Redesigning a nanobody against thiamine-phosphate synthase

The target was thiamine-phosphate synthase from an unclassified member of Candidatus Micrarchaeota, and the binder was a 125-residue nanobody. Every structure here, and every verdict on whether a change helped, hurt or preserved binding, was computed rather than measured.

Target sequence: MSKKPMFKHAFYFISDSTITDICAIEQAKEACKNELFAFQYREKGKCMDEMIAGAKGIAAVCRKSKVPFIVNDSLEVALAVDAGGLHIGQTDVEYAIARKHLGNDKIIGVTANSVKDAEKAVALGADYIAAAPIFKTATKKDAGDAKGIAFARGVAEIAKGAGMPVVGIGGITLENAYSVLGAGVFTVCAISASLRDGRIKETVSRFNEIIKSK

Starting nanobody: QVQLVESGGGLVQTGGSLRLSCAASGRISGISSIGWFRQAPGKEREFVSSIFRFVDVSFYANSVKGRFTISRDNAKNTVYLQMNSLKAEDTAVYYCAAGEGSRNPRGSEWLYDYWGQGTQVTVSS

Backbone model:
């Protein structure tokens, strides 16, 4: 991918092989049957050989479906498979380092755990911000407390002037996604809610209905 | 698991050169980056350099850029640190370290899962 895509107002899917029996490439095949903001390959606990092999397969699926393919955390995996982009958190590789090696045509998304993080991401020129965590979540093993709708609104307001998409994440379900979108975020992401019953295609379609309805 | 064995340390004059080696063995297929840290007496251990295993990308601390070069020999599972134009400030125990999965390649030592025992580098005037 040599040019950044225009982001669709659609669900941001993140894979997780630890909470479902559906392997990551099948998650990608099912999720990509819908419009997506992006597909993020998130794989914890696999060795680098397995991560690279999986990422190559998923990149092919995303390319065929014209879905931006994002690698979570790993600059090396993103470079090795020529991913569409990289998503980094506050403890991952520094934005400047990631941008230097990925170049200006790749997507870099950054997690914001505070409005100050969001201001920094805007100043750095990130391609999108993930505002996290909005609600309480057991999916990630961190000590972070839920930040709530006011936080999502604050991040959305900060990013609005730069035209930067904000993705709400953390404890989002079909039941509460509407309230997060109402705060002004561009789209939402839900890991456990999108994987819970194995009906990935249907669940993503339902999220997309909510996202399109405003 | 993964074992790392450093070699090549020693005593050298200011302006001189040394080449450190880090031989990796065990279950190395999962290792993403291999790098060097150093610790001078009374100081915190600091990042020096690292290199990815699956792409030809290397990283350097500002204090060593232009003087140190990291490289790898995949056939020998060995990473090298060529240290040129050595200064007194480079005196330290140099540790080889390796991390599983993607992490900050220039970051905190907590991102590295495996460590060697260290090799002493002493730069004298």
């Amino acid at each position: 991918m040599s040019k950044k895509p225009m982001f669709k107002h659609a669900f941001y899917f993140i894979s997780d092989s630890t909470i479902t029996d559906i392997c990551a490439i099948e998650q990608a095949k099912e999720a990509c049957k819908n419009e997506l903001f992006a597909f993020q390959y998130r794989e914890k606990g696999k060795c680098m050989d397995e991560m690279i092999a999986g990422a190559k397969g998923i990149a092919a699926v995303c390319r065929k479906s014209k879905v931006p393919f994002i690698v979570n955390d790993s600059l090396e995996v993103a470079l090795a498979v020529d991913a569409g982009g990289l998503h980094i958190g506050q403890t991952d590789v520094e934005y400047a380092i990631a941008r230097k090696h990925l170049g200006n045509d790749k997507i870099i998304g950054v997690t914001a755990n505070s409005v100050k993080d969001a201001e920094k991401a805007v100043a750095l020129g990130a391609d999108y911000i993930a505002a996290a965590p909005i609600f309480k979540t057991a999916t990630k093993k961190d000590a972070g407390d839920a930040k709530g709708i006011a936080f999502a609104r604050g991040v959305a307001e900060i990013a609005k002037g730069a035209g930067m998409p904000v993705v709400g994440i953390g404890g989002i379900t079909l039941e509460n996604a509407y309230s997060v979108l109402g705060a002004g975020v561009f789209t939402v992401c839900a890991i456990s809610a999108s994987l819970r019953d194995g009906r990935i295609k249907e669940t993503v379609s339902r999220f997309n209905e909510i996202i399109k309805s405003k | 698991q993964v074992q790392l064995v450093e070699s090549g340390g020693g005593l050298v004059q200011t302006g001189g050169s040394l080449r450190l080696s880090c031989a990796a063995s065990g279950r190395i297929s999962g290792i993403s980056s291999i790098g060097w840290f150093r610790q001078a007496p009374g100081k915190e251990r600091e990042f020096v350099s690292s290199i990815f295993r699956f792409v030809d990308v290397s990283f350097y601390a500002n204090s060593v850029k232009g003087r140190f070069t990291i490289s790898r020999d995949n056939a020998k599972n060995t990473v090298y640190l060529q240290m040129n134009s050595l200064k007194a400030e480079d005196t330290a125990v140099y540790y080889c370290a390796a991390g599983e999965g993607s992490r900050n390649p220039r970051g905190s030592e907590w991102l590295y899962d495996y460590w060697g025992q260290g090799t002493q580098v002493t730069v004298s005037s």

Residues are numbered sequentially along each chain, not by an antibody scheme. In the starting design, all three binding loops met the target. In CDR1, S32 lay against target M48 and hydrogen-bonded to target E76. In CDR2, F52, F54 and V55 covered a largely hydrophobic target patch including M48, I52, L75, L79 and A80, while the backbone of binder R53 and F54 also bonded to target E76. Binder V57 and F59 rested on target H101, and CDR3 reached target S74, D92 and V93.

Variant 1. G30T, S33K and S102R enlarged three small residues. G30 had grazed target C47 and M48, S33 had grazed target E76, and S102 had hydrogen-bonded to target S74. Compared with the starting design, this variant was predicted to be a far weaker binder. It had no reliable pose, so crowding by the longer side chains is only a guess. The starting design remained the current lead.

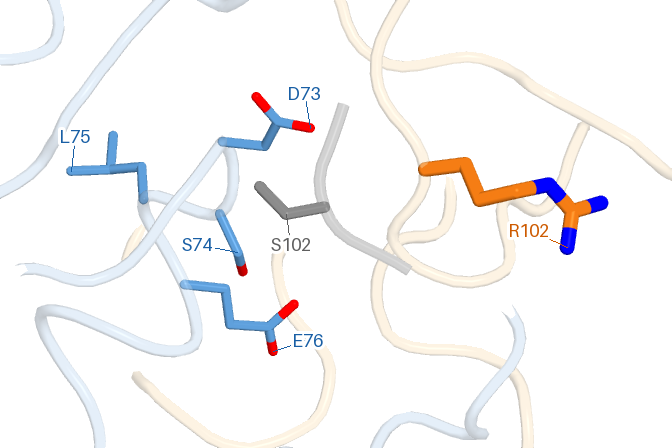
S102R laid onto the earlier design's pose, with the old side chain in gray, the new one in orange, and target D73, S74, L75 and E76 in blue. Only one of the repeated predictions is pictured each time, with dashes for its possible hydrogen bonds; only those that persist from model to model count as bonds in the text.

Variant 2. S32Y, V55M and S102H changed one residue in each loop. S32 had contacted target M48 and E76, V55 target L79 and A80, and S102 target S74. Following these changes, the nanobody was predicted to bind far more weakly, and they were dropped. It could not be placed with confidence, perhaps because rings did not fit where the serines had been.

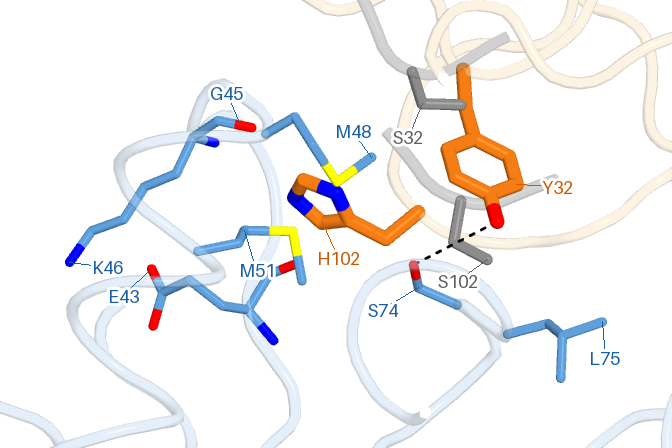
S102H and S32Y with target E43, G45, K46, M48, M51, S74 and L75.

Variant 3. G30D, R53H and F54Y came together. G30 had brushed target C47 and M48, R53 had bonded to target E76, and F54 had lain against target M48, D49, I52 and E76. The prediction flagged these changes as possibly neutral for affinity, and none was kept. Y54 added a hydrogen bond to target D49 without evident benefit. Both CDR2 bonds to target E76 survived, presumably because they came from the backbone.

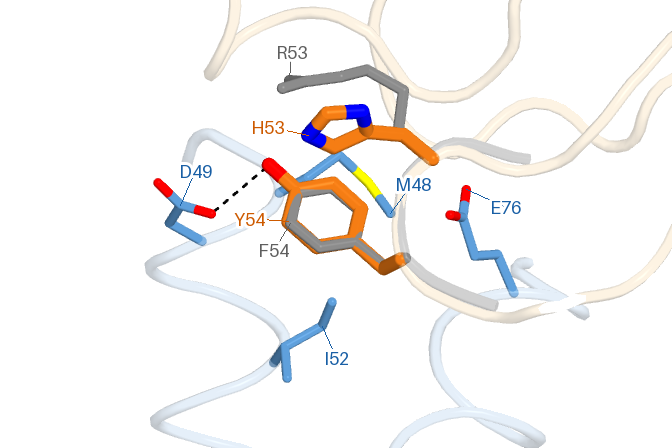
F54Y and R53H beside target M48, D49, I52 and E76.

Variant 4. G30H alone replaced the glycine that had only skimmed target C47 and M48. It would seem that this left predicted affinity higher, and the variant became the current lead. H30 settled against target K46 and C47 and hydrogen-bonded to the K46 backbone. The likely benefit was a side chain able to engage a loop that glycine could hardly reach.

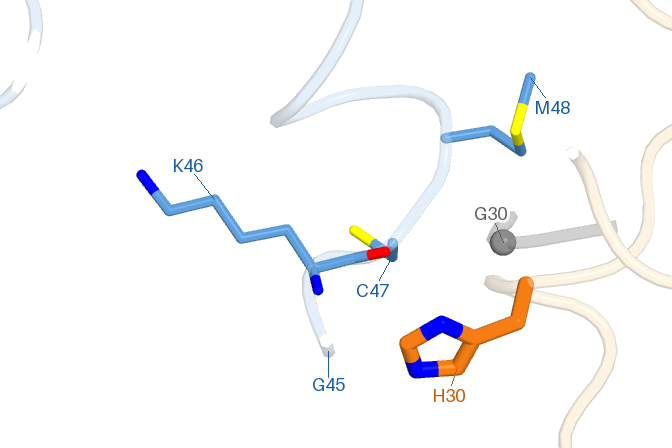
G30H beside target G45, K46, C47 and M48.

Variant 5. F54Y, V55A and P105R were made in the new lead. F54 had covered the target patch around M48 and I52, V55 had met target L79 and A80, and P105 had lightly touched target V93. Under these changes, the interface was predicted to weaken, so the lead stood. Y54 bonded to target D49 and R105 to the target D73 backbone, but A55 no longer reached target A80, and binder S32 lost its bond to target E76. The new polar contacts may not have repaid the lost hydrophobic packing.

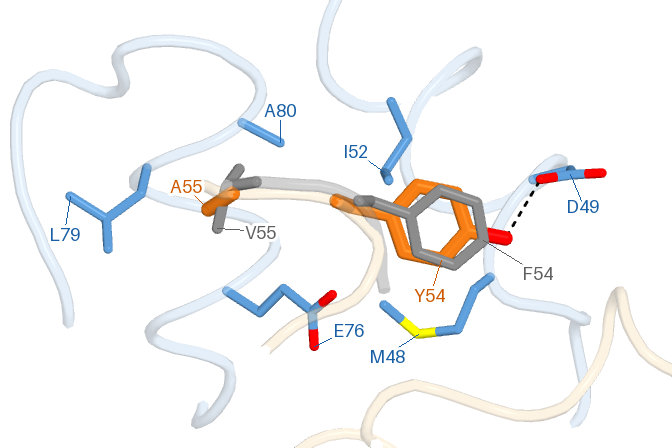
F54Y and V55A with target M48, D49, I52, E76, L79 and A80.

Variant 6. S32F, V55P and R106Y replaced the serine at target M48 and E76, the valine at target L79 and A80, and an arginine that just reached target I97. Following this set, the nanobody was expected to bind far less tightly than the current lead, which was retained. No dependable pose emerged. Phenylalanine may have been too bulky, or proline may have distorted CDR2.

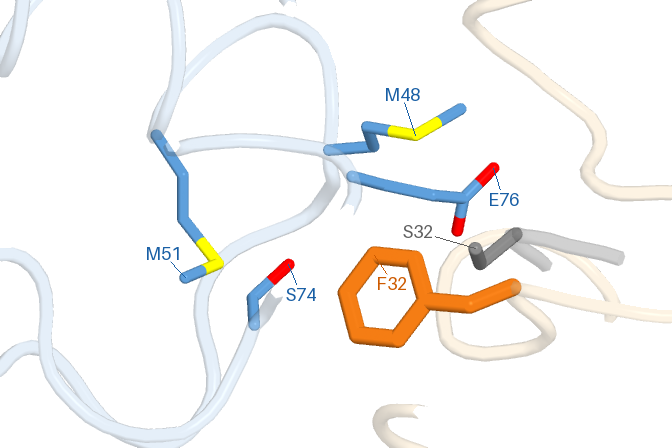
S32F with target M48, M51, S74 and E76.

Variant 7. The changes were S32P, F59E and G101T. S32 had contacted target M48 and E76, F59 had rested on target I97 and H101, and the backbone of binder G101 had bonded to target S74. As a variant of the current lead, this was a far weaker predicted binder and was set aside. Its placement was uncertain. A charge facing hydrophobic target I97 could have been costly, as could restricting the shape of either loop.

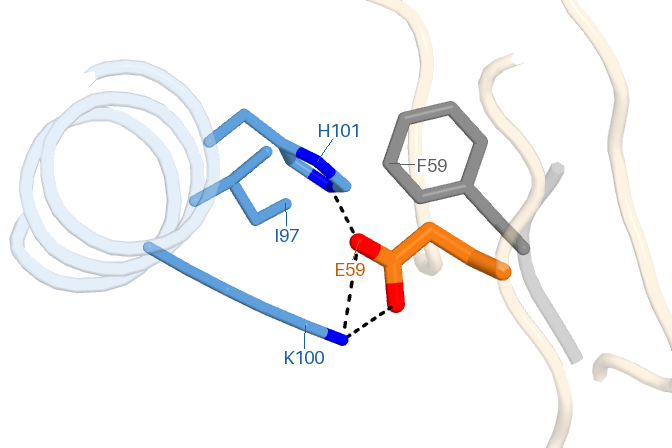
F59E beside target I97, K100 and H101.

Variant 8. H30S, R106G and S108Q were combined. H30 had held target K46 and C47, R106 had grazed target I97, and S108 had made no lasting contact. Following these changes, the modelled nanobody bound about as strongly as before, and the lead was unchanged. S30 only brushed target C47, and neither G106 nor Q108 engaged the target. Binder S32 lost its bond to target E76, while binder N104 gained one to the target D73 backbone. Since histidine had helped on its own, the CDR3 changes may have offset its removal.

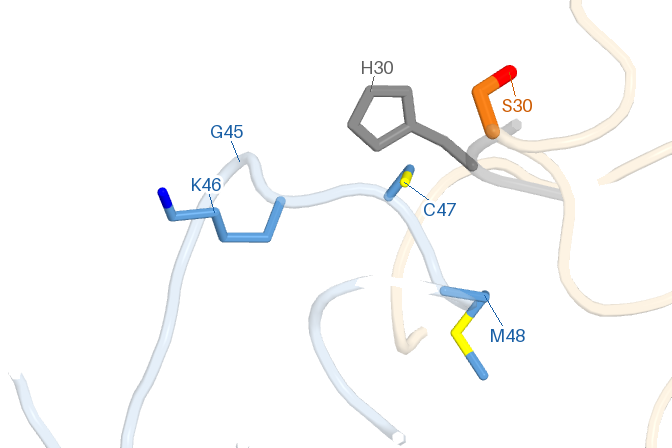
H30S beside target G45, K46, C47 and M48.

Variant 9. F54Y was joined by R106P and G107M. F54 had lain against target M48, D49, I52 and E76, R106 had skimmed target I97, and G107 had lacked any steady contact. The prediction flagged a possible affinity gain, and all three changes entered the current lead alongside H30. M107 now leaned on target I97, P106 made no steady contact, and Y54 no longer met target D49. Binder H30 gained bonds to the target backbone at G45 and C47, and binder N104 at D73. F54Y had already appeared in variants that did not improve, so methionine packing or a proline-stiffened loop seems the likelier cause, though neither was isolated.

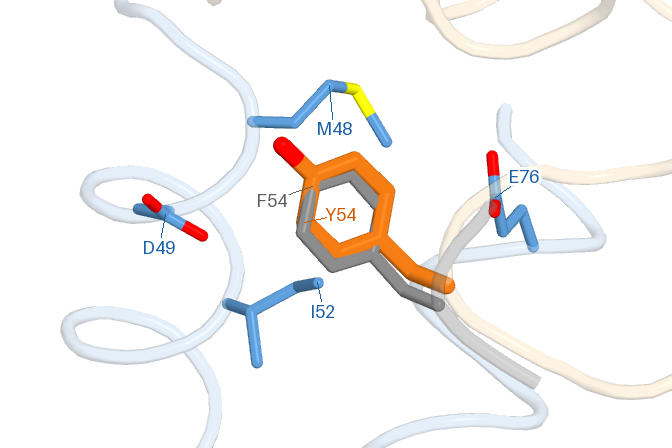
F54Y with target M48, D49, I52 and E76.

Variant 10. S29Y, F52Y and S102H again spanned all three loops. S29 had shared a backbone hydrogen bond with target M48, F52 had covered target L75 and E76, and S102 had lightly touched target D73 and S74. These changes seemed to leave computed affinity lower and were not kept. Y29 added contact with target C47, Y52 kept the same partners, and H102 met target K44. Binder H30 lost its bonds to target G45 and C47, suggesting that the larger residues had shifted the fit.

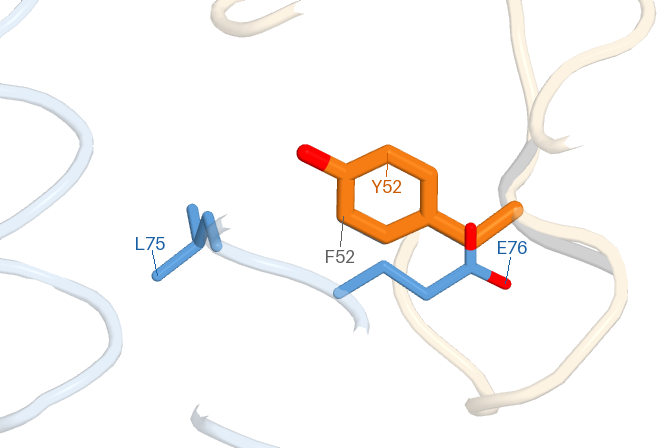
F52Y beside target L75 and E76.

Variant 11. N104L alone replaced an asparagine that had bonded to the target D73 backbone and touched target S74, L75 and E94. Under this change, the interface was predicted to become neither stronger nor weaker, so the lead kept N104. Leucine gave up the bond and nestled among target L75, E94, I97 and A98. Hydrophobic packing apparently made up for the polar contact in a roughly even trade.

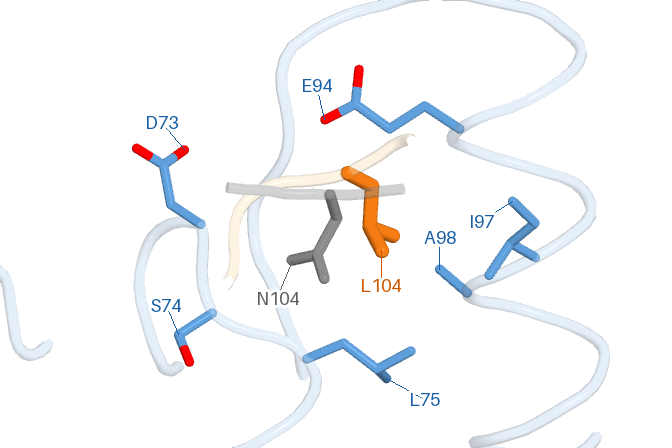
N104L with target D73, S74, L75, E94, I97 and A98.

Variant 12. Y54I, S102H and N104Q were made together. Y54 had covered target M48, I52 and E76, S102 had grazed target D73 and S74, and N104 had bonded to target D73. Following these changes, the nanobody was expected to bind less tightly, and the lead held. I54 kept the same partners and H102 pressed against target D73 and S74, but Q104 only skimmed target T91 and E94. Binder H30 also lost much of its hold on target residues 45 to 47. These losses probably outweighed a new salt bridge between binder R53 and target D49.

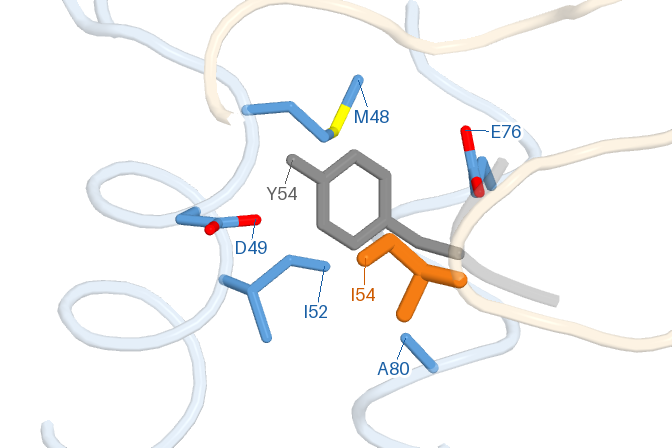
Y54I with target M48, D49, I52, E76 and A80.

Variant 13. S33A, S102G and N104I replaced three polar residues. S33 had made no steady contact, S102 had brushed target D73 and S74, and N104 had contacted target D73, S74, L75 and E94. This variant was predicted to be a stronger binder than the current lead and took its place. A33 still lacked a steady contact, while I104 sat among target L75, E94, I97 and A98. The G102 backbone bonded to target S74 and to the backbone of target L75 and E76. Leucine at 104 had reached the same patch without a gain, so a closer approach allowed by glycine is a plausible explanation, although S102G was never tried alone.

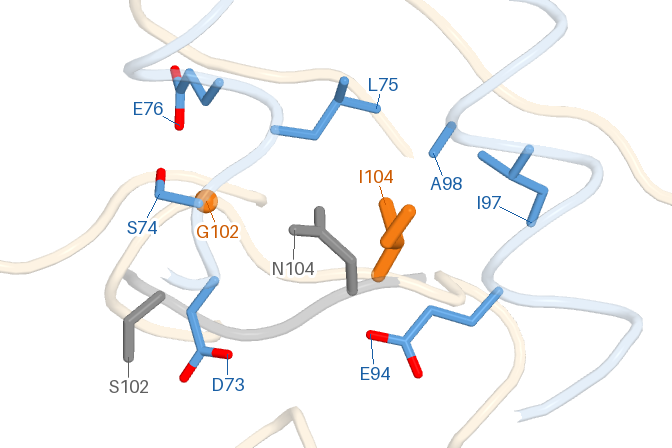
N104I and S102G with target D73, S74, L75, E76, E94, I97 and A98.

Variant 14. F52L alone removed the aromatic ring that had rested on target L75 and E76. Following this change, the modelled nanobody bound far more weakly, and F52 stayed. L52 still touched target E76 but lost target L75, and binder G102 lost its bonds to target S74 and E76. The ring probably both covered a hydrophobic surface and helped seat CDR3.

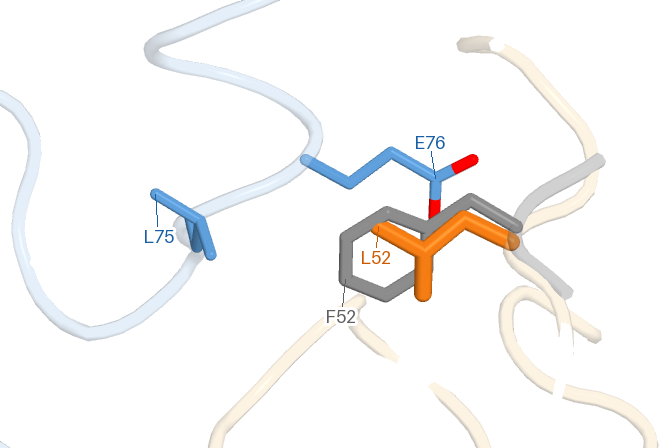
F52L beside target L75 and E76.

Variant 15. S32D, F59S and P105V replaced the serine bonded to target E76, the ring on target I97 and H101, and the proline against target V93 and E94. The prediction flagged a possible large loss of affinity, and the lead was retained. No trustworthy pose was found. Aspartate may have repelled target E76, and serine would be a poor substitute for the broad surface of F59.

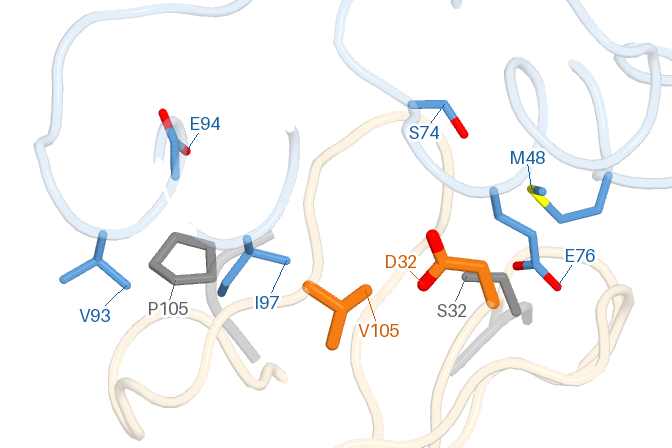
S32D and P105V with target M48, S74, E76, V93, E94 and I97.

The best design overall was variant 13, carrying G30H, S33A, F54Y, S102G, N104I, R106P and G107M. It was predicted to bind far better than the starting nanobody, with a confidently modelled interface.

Final nanobody: QVQLVESGGGLVQTGGSLRLSCAASGRISHISAIGWFRQAPGKEREFVSSIFRYVDVSFYANSVKGRFTISRDNAKNTVYLQMNSLKAEDTAVYYCAAGEGGRIPPMSEWLYDYWGQGTQVTVSS

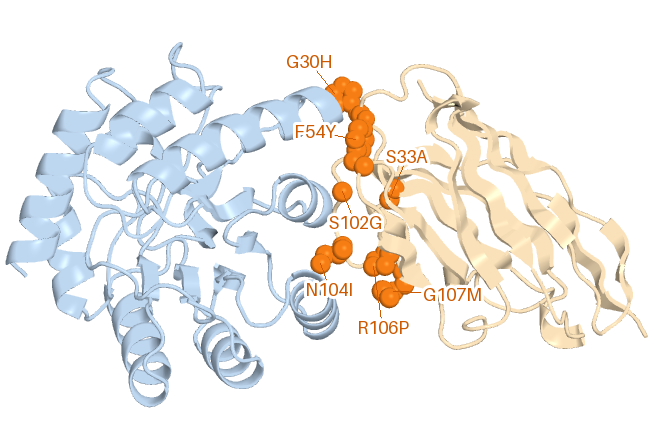
The whole final complex, with the target in pale blue, the binder in pale orange, and side chains that differ from the start as orange spheres.

The predictions favor a binder that meets target S74, L75 and E76 with backbone hydrogen bonds, here from binder positions 53, 54, 101 and 102, and surrounds them with hydrophobic packing. The clearest side-chain preferences came from single changes: phenylalanine over leucine at binder 52, covering target L75, and histidine over glycine at binder 30, engaging target K46 and C47.

Grouped changes suggest, less firmly, that the binder should have serine at 32, glycine at 101 and 102, and an aromatic ring at 54 against target M48 and I52. They also support valine at 55 against target L79 and A80, and phenylalanine at 59 against target I97 and H101. Nonpolar residues at binder 104 to 107 appear to suit the target helix bearing V93, I97 and A98.

The predictions argue against replacing binder S32 or putting a large side chain at binder 102. Every variant that did so fared worse, although each carried other changes too. They also give little reason to chase polar contacts with target D49, since no variant that gained one was predicted to bind better.